# Shaping a nanobody against a RelE/ParE family toxin

The target is a RelE/ParE family toxin from a type II toxin-antitoxin system of the bacterial PVC group. The site lies near the start of the sequence shown and spans a strand, a loop and a helical surface.

Target sequence: MKRKITFYETAEGASPVEKFLRKQTVQVRKAVAAGFMHIQNDTNPEHLFRKMTATDGLWEIRIKQGGNIFRLLCFFHGSELIVVASGFQKKTQKTPRQEIKTAEARKKDYFRRQAQ

Starting nanobody: QVQLVETGGGLVQAGGSLRLSCAASGNILGLYRMGWYRQAPGKQRELVAAINIVDITKYADSVQGRFTISRDNAKNAVYLQMNSLTPEDTAVYFCNALNGVVGPRPGDNDYWGQGTQVTVSS

In silico complex, binder last:
Amino acid sequence: MKRKITFYETAEGASPVEKFLRKQTVQVRKAVAAGFMHIQNDTNPEHLFRKMTATDGLWEIRIKQGGNIFRLLCFFHGSELIVVASGFQKKTQKTPRQEIKTAEARKKDYFRRQAQ
Amino acid sequence: QVQLVETGGGLVQAGGSLRLSCAASGNILGLYRMGWYRQAPGKQRELVAAINIVDITKYADSVQGRFTISRDNAKNAVYLQMNSLTPEDTAVYFCNALNGVVGPRPGDNDYWGQGTQVTVSS
Repeated sequence: MKRKITFYETAEGASPVEKFLRKQTVQVRKAVAAGFMHIQNDTNPEHLFRKMTATDGLWEIRIKQGGNIFRLLCFFHGSELIVVASGFQKKTQKTPRQEIKTAEARKKDYFRRQAQ
Repeated sequence: QVQLVETGGGLVQAGGSLRLSCAASGNILGLYRMGWYRQAPGKQRELVAAINIVDITKYADSVQGRFTISRDNAKNAVYLQMNSLTPEDTAVYFCNALNGVVGPRPGDNDYWGQGTQVTVSS
């Protein structure tokens, strides 16, 4: 396994990404799990996992299932750890800009707490 | 209410392998973070391996590369494949199910099995 995926957690131990995924169908969760496996083995197709331009080092994981697109925003901690910061479905009322701001805030929180 | 039952423990020689199974009484594996913990005499219970609802795994450093956690949601079961066992792996192994939203809270119970003994002889 070339890389490891983990989820961002708040200071209280809550995982917003896990909460998001728990609301999805089992078919969506299986698709996410398969995508994560490919990313961790560095065998993913390029469209599944891409660096986002005009962000503070965010990457996007795109999962298609049942005619829907699910997006997970993540960042690297070093070269081998990928921290998933947020998830949303394209049909949500939130703008892409707001999701980027949320993920960037969580990235800052993550590294602030790692330095302590 | 969820009940967890571990099987597959026993006596094995160093260098050997065992496979533990954890059967759950409800359809919970897709909703819970599952884990294996162990407790040796005179020591605190420690995490051995965990697997979350999207198959992200975590291992204790002492077992990394030797143990593999997996789950089969259709069979409502979680497994721990233990290879290259040493006497230091001797312990009671417990299966655990945790609602992974925000740790244990009222109504979101942290469930434990009764444990299965693993004894590794030199």

Numbering is sequential along each chain and follows no antibody scheme. All structures and binding effects here are computed, not measured. Each step substitutes residues in the incumbent, the best binder so far, and is judged against it.

## Step 1: p.Gly30Asp

In the binder's CDR1, the backbone of Gly30 hydrogen-bonds to target Arg29. The p.Gly30Asp variant is predicted to bind more tightly and becomes the incumbent. Asp30 forms a salt bridge with Arg29, and binder Asn99 gains a hydrogen bond to target Arg22. Pairing opposite charges probably explains the gain.

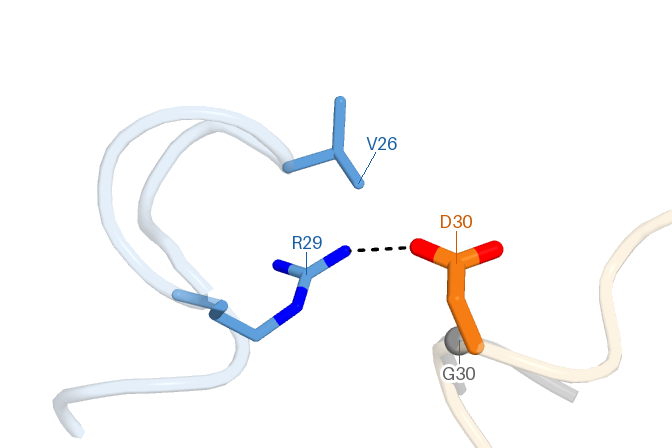
The p.Gly30Asp substitution beside target Val26 and Arg29, with the old residue gray, the new one orange and the target blue. Each close-up shows one of several predicted models, with close polar atoms joined by dashes; the description keeps to bonds found in a majority of the models.

## Step 2: p.Asp55Gln and p.Val101Ile

Binder Asp55 (CDR2) rests against target Ala33, and Val101 (CDR3) against target Arg22. This pair probably loosens binding in the model and is dropped. Gln55 only grazes Ala33, Ile101 finds no lasting partner, and binder Asp30 trades its salt bridge for a backbone hydrogen bond. Either larger side chain could be disturbing the fit.

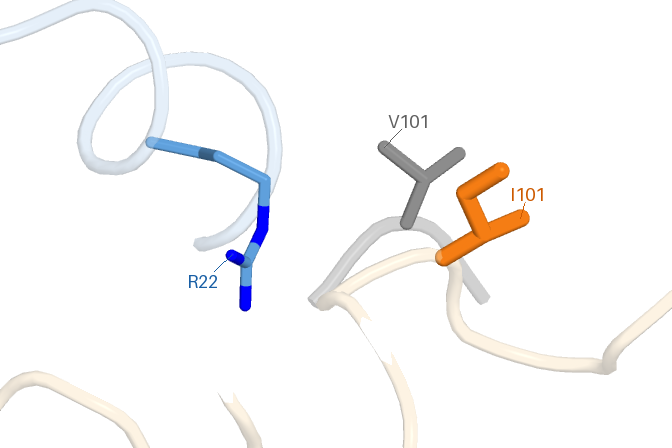
The p.Val101Ile substitution with target Arg22.

## Step 3: p.Gly100Arg

Binder Gly100, in CDR3, brushes target Glu18 and Arg22. With arginine here, predicted binding is on par with the incumbent, which stays. Arg100 merely skims target Gly13 and Arg22, so its charge apparently goes unused.

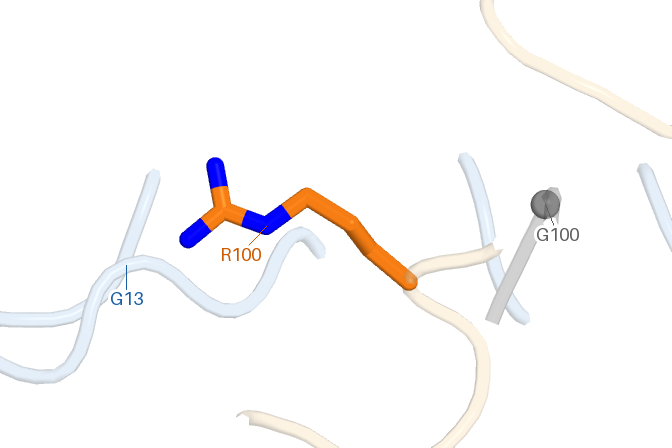
The p.Gly100Arg substitution near target Gly13, with the old binder laid onto the new pose.

## Step 4: p.Asp30Ser and p.Asp55Thr

Binder Asp30 pairs with target Arg29, while Asp55 lies against target Ala33. The variant's computed affinity comes out far behind, and it is discarded. No reliable binding arrangement emerges. Losing the charge that faces Arg29 may contribute, but the two effects cannot be separated.

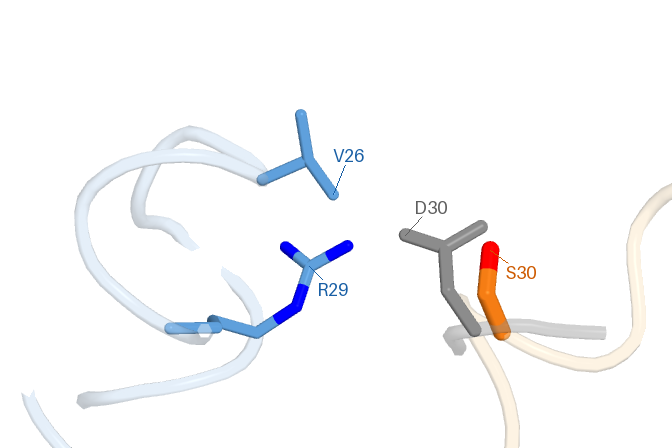
The p.Asp30Ser substitution with target Val26 and Arg29.

## Step 5: p.Ile56Tyr and p.Asn99Gln

Binder Ile56 (CDR2) sits against target Ile5, Phe7 and Phe36, and Asn99 (CDR3) hydrogen-bonds to target Arg22. The variant is expected to bind much less tightly and is set aside. Its placement is uncertain. Tyrosine may crowd the hydrophobic patch, or glutamine may overreach its partner.

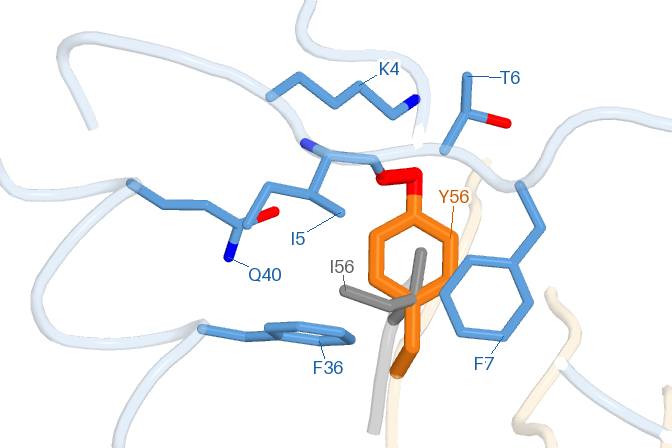
The p.Ile56Tyr substitution among target residues including Ile5, Phe7 and Phe36.

## Step 6: p.Asp55Glu and p.Gly103Asp

Binder Asp55 contacts target Ala33, whereas Gly103 in CDR3 has no regular partner. The model suggests much looser binding, so neither substitution is kept. Without a dependable structure, the contacts offer no explanation.

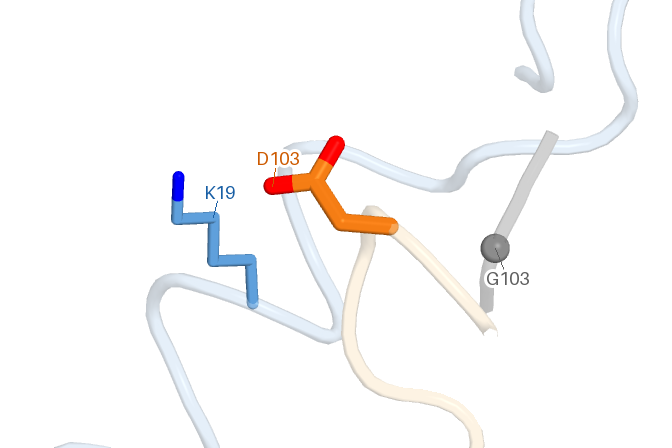
The p.Gly103Asp substitution with target Lys19.

## Step 7: p.Ile56Leu and p.Asn99Asp

Binder Ile56 still covers target Ile5, Phe7 and Phe36, and Asn99 still bonds to target Arg22. Together the substitutions give a better predicted binder, the new incumbent. Leu56 keeps the same hydrophobic partners, while Asp99 forms a salt bridge with Arg22. That charge pair is a plausible cause, although leucine's shape may also help.

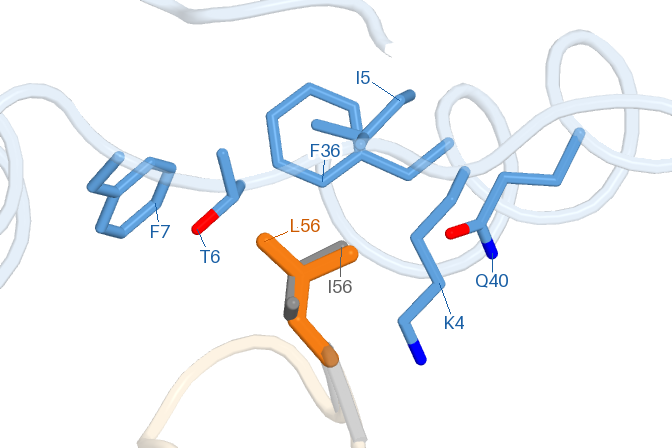
The p.Ile56Leu substitution among target residues including Ile5, Phe7 and Phe36.

## Step 8: p.Val102Thr

Binder Val102, in CDR3, lightly touches target Glu12 and Gly13. Computed affinity comes out even, and valine stays. Thr102 only brushes target Ala14. Exchanging a methyl for a hydroxyl probably matters little at so marginal a contact.

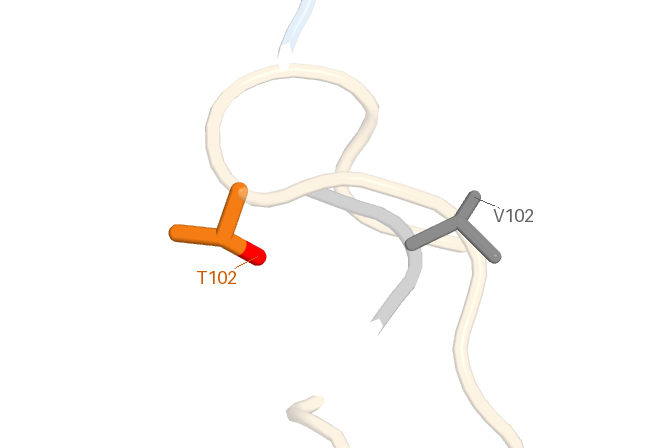
The p.Val102Thr substitution, with the old binder laid onto the new pose and no target residue close enough to draw.

## Step 9: p.Leu56Arg and p.Val102His

Binder Leu56 lies on target Ile5, Phe7 and Phe36, and Val102 skirts target Glu12 and Gly13. The variant is predicted to bind far less tightly and is rejected. The model cannot place it with confidence. Burying arginine's charge in a hydrophobic patch would be costly, though histidine may share the blame.

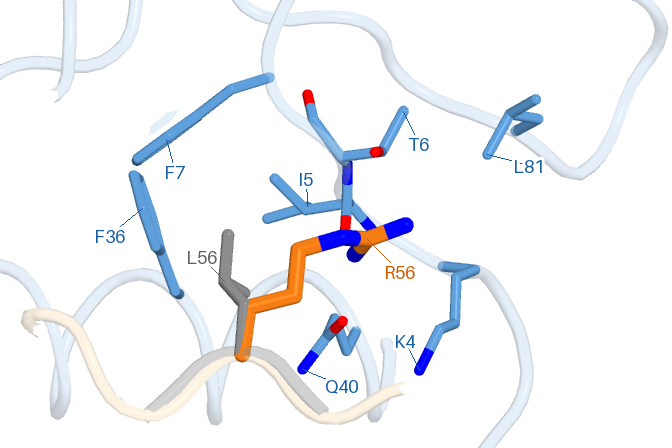
The p.Leu56Arg substitution near target Ile5, Phe7 and Phe36, with the variant laid onto the earlier pose.

## Step 10: p.Asp30Ser and p.Leu56Ile

Binder Asp30 touches target Val26 and pairs with Arg29, while Leu56 covers target Ile5, Phe7 and Phe36. Modelled binding is probably looser, and the incumbent stands. Ile56 retains those partners, but Ser30 scarcely reaches Arg29. The missing salt bridge is the likelier cause, though it is not isolated.

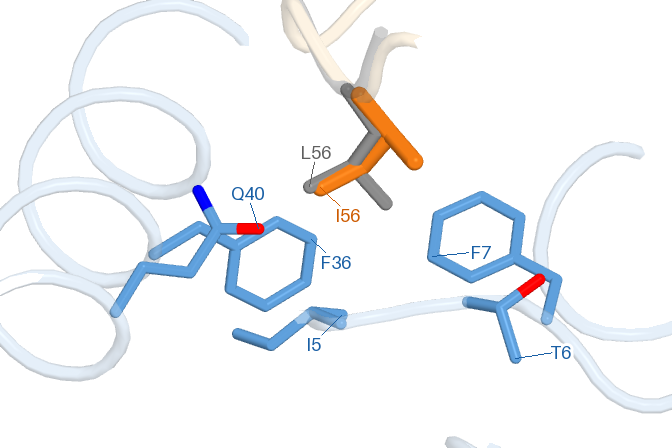
The p.Leu56Ile substitution among target residues including Ile5, Phe7 and Phe36.

## Step 11: p.Val101Ser

Binder Val101 now makes only glancing contact with target Ala14. Serine here gives a better predicted binder and is carried forward. Ser101 settles against target Lys19, binder Leu31 and Asp99 pack against target Arg22, and binder Gly100 gains a backbone-to-backbone hydrogen bond with target Ser15. The smaller side chain seems to let CDR3 sit closer.

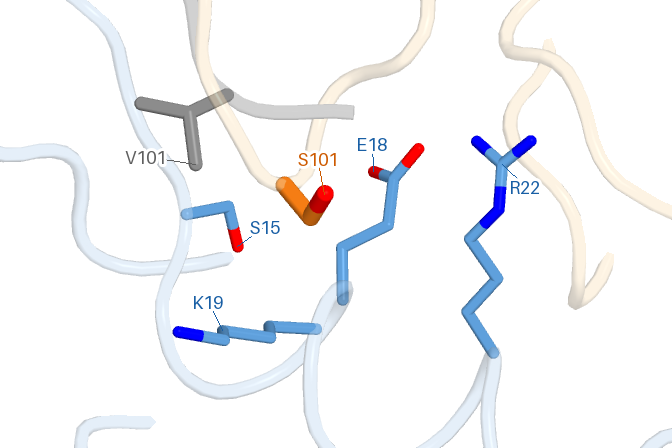
The p.Val101Ser substitution with target Ser15, Glu18, Lys19 and Arg22, the old binder laid onto the new pose.

## Step 12: p.Val54Leu and p.Gly100His

Binder Val54 (CDR2) nestles among target Phe7, Leu21, Arg29, Val32, Ala33 and Phe36. The backbone of binder Gly100 bonds to target Ser15 and Glu18. Computed affinity falls far behind, and the pair is discarded.

Leu54 keeps the same neighbors, and His100 adds hydrogen bonds to target Glu9 and Gly13. However, binder Arg33 loses its salt bridge to target Glu18, and binder Ile53 loses its packing on target Arg22 and Arg29. Added bulk at either position may displace interactions worth more than those it creates.

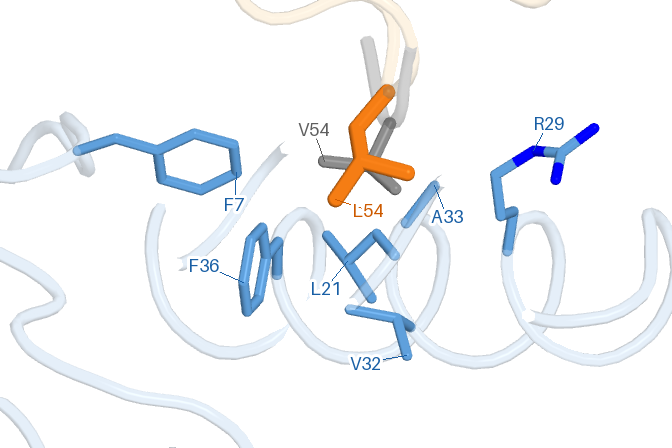
The p.Val54Leu substitution among target Phe7, Leu21, Arg29, Val32, Ala33 and Phe36.

## Step 13: p.Asp110Glu

Binder Asp110, late in CDR3, has no persistent target contact. The variant is expected to bind about as well as the incumbent, which is retained. Glu110 also stays clear of the target, which probably explains the indifference.

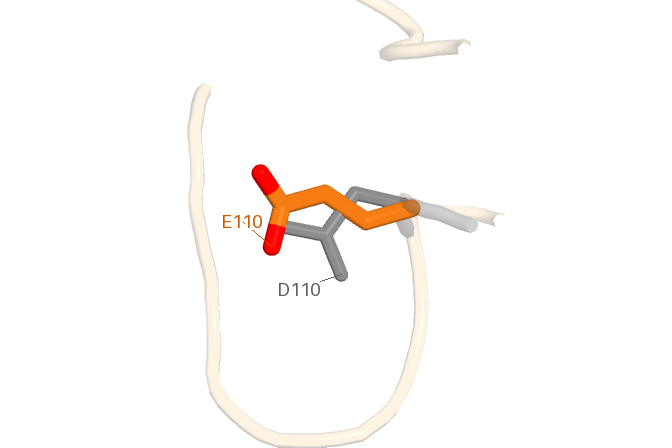
The p.Asp110Glu substitution, with no target residue close enough to draw.

## Step 14: p.Val54Gln and p.Gly103Met

Binder Val54 fills the largely hydrophobic pocket around target Phe7, Leu21 and Phe36, and Gly103 grazes target Glu12, Gly13 and Ala14. The prediction is much looser binding, so both substitutions are dropped. No trustworthy complex results. A polar amide may suit the pocket poorly, and methionine may crowd the target's loop.

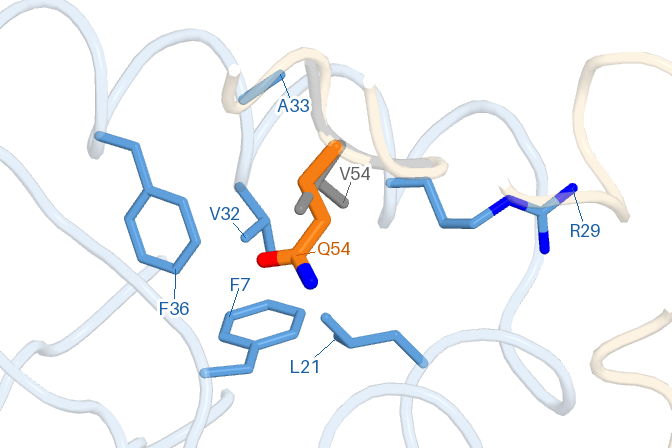
The p.Val54Gln substitution near target Phe7, Leu21, Val32 and Phe36, with the variant laid onto the earlier pose.

## Step 15: p.Arg33Lys and p.Gly103Ser

Binder Arg33 (CDR1) forms salt bridges with target Glu9 and Glu18, while Gly103 skims the target loop around Gly13. This is likely a poorer binder by prediction and is not kept. Lys33 pairs only with Glu18, and Ser103 makes no lasting contact. Arginine's broad guanidinium group may span the glutamates better, although serine's effect is not separated.

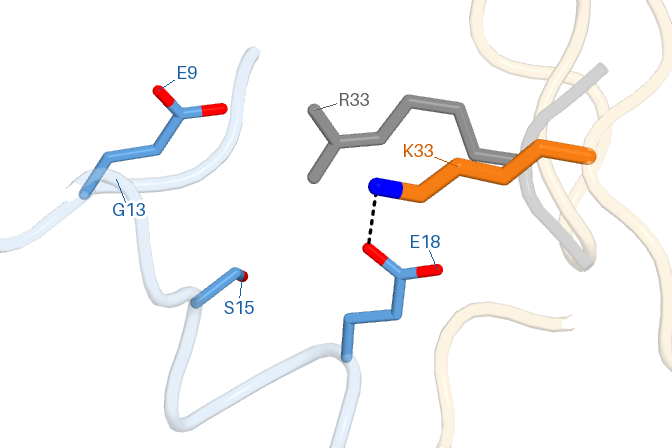
The p.Arg33Lys substitution with target Glu9, Gly13, Ser15 and Glu18.

## Step 16: p.Ser101Asn

Binder Ser101 rests against target Lys19. With asparagine, computed affinity comes out behind, so serine stays. Asn101 hydrogen-bonds to and packs against target Arg22, but binder Asp99 loses its packing there, and binder Gly100 loses its backbone bonds to target Ser15 and Glu18. The larger side chain apparently unseats the loop.

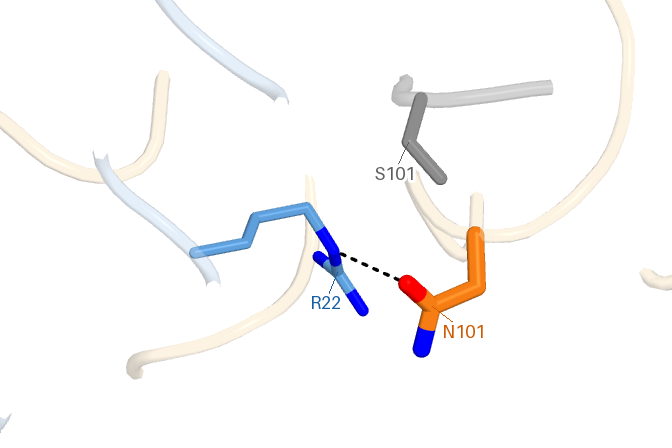
The p.Ser101Asn substitution with target Arg22, the old binder laid onto the new pose.

## Step 17: p.Val102Ser and p.Gly103Ala

Binder Val102 brushes target Ala14, and Gly103 lightly touches target Glu12, Gly13 and Ala14. The variant is predicted to bind more tightly and becomes the incumbent. Ser102 remains peripheral, while Ala103 packs against Glu12. The added methyl may improve the fit, but neither substitution is tested alone.

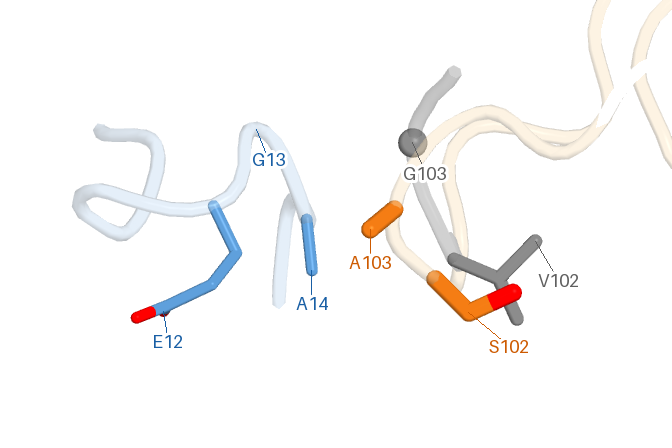
The p.Gly103Ala and p.Val102Ser substitutions with target Glu12, Gly13 and Ala14.

## What this target wants from a binder

The best design is that of step 17, carrying p.Gly30Asp, p.Ile56Leu, p.Asn99Asp, p.Val101Ser, p.Val102Ser and p.Gly103Ala. Its interface is modelled with confidence, and its predicted binding is far better than that of the starting nanobody.

Final nanobody: QVQLVETGGGLVQAGGSLRLSCAASGNILDLYRMGWYRQAPGKQRELVAAINIVDLTKYADSVQGRFTISRDNAKNAVYLQMNSLTPEDTAVYFCNALDGSSAPRPGDNDYWGQGTQVTVSS

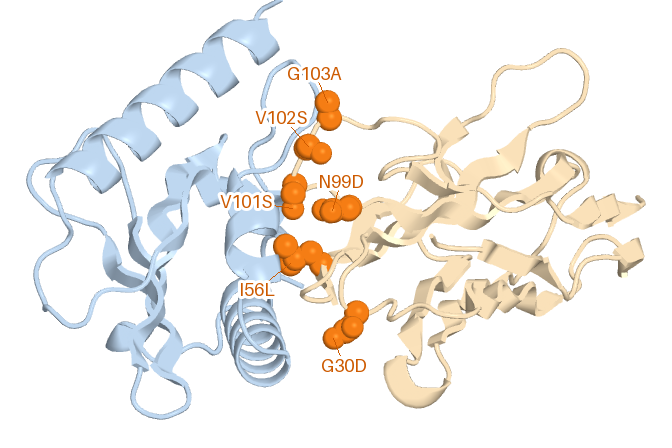
The final complex, with the target pale blue, the binder pale orange and side chains that differ from the start as orange spheres.

The predictions favor a hydrophobic center flanked by matched charges. Binder Ile53, Val54 and Leu56 supply medium-sized aliphatic side chains to the surface formed by target Ile5, Phe7, Leu21, Val32 and Phe36. Around them, binder Asp30 and Asp99 pair with target Arg29 and Arg22, and binder Arg33 with target Glu9 and Glu18.

In CDR3, the predictions favor small residues at positions 101 to 103. Serine at 101 in particular appears to let the backbone of binder Gly100 bond to target Ser15 and Glu18.

They disfavor larger or polar residues at binder position 54, tyrosine or arginine at 56, replacing Asp55, and removing the charge at 30, though all this evidence comes from paired substitutions. They also caution against new contacts that come at the expense of established ones.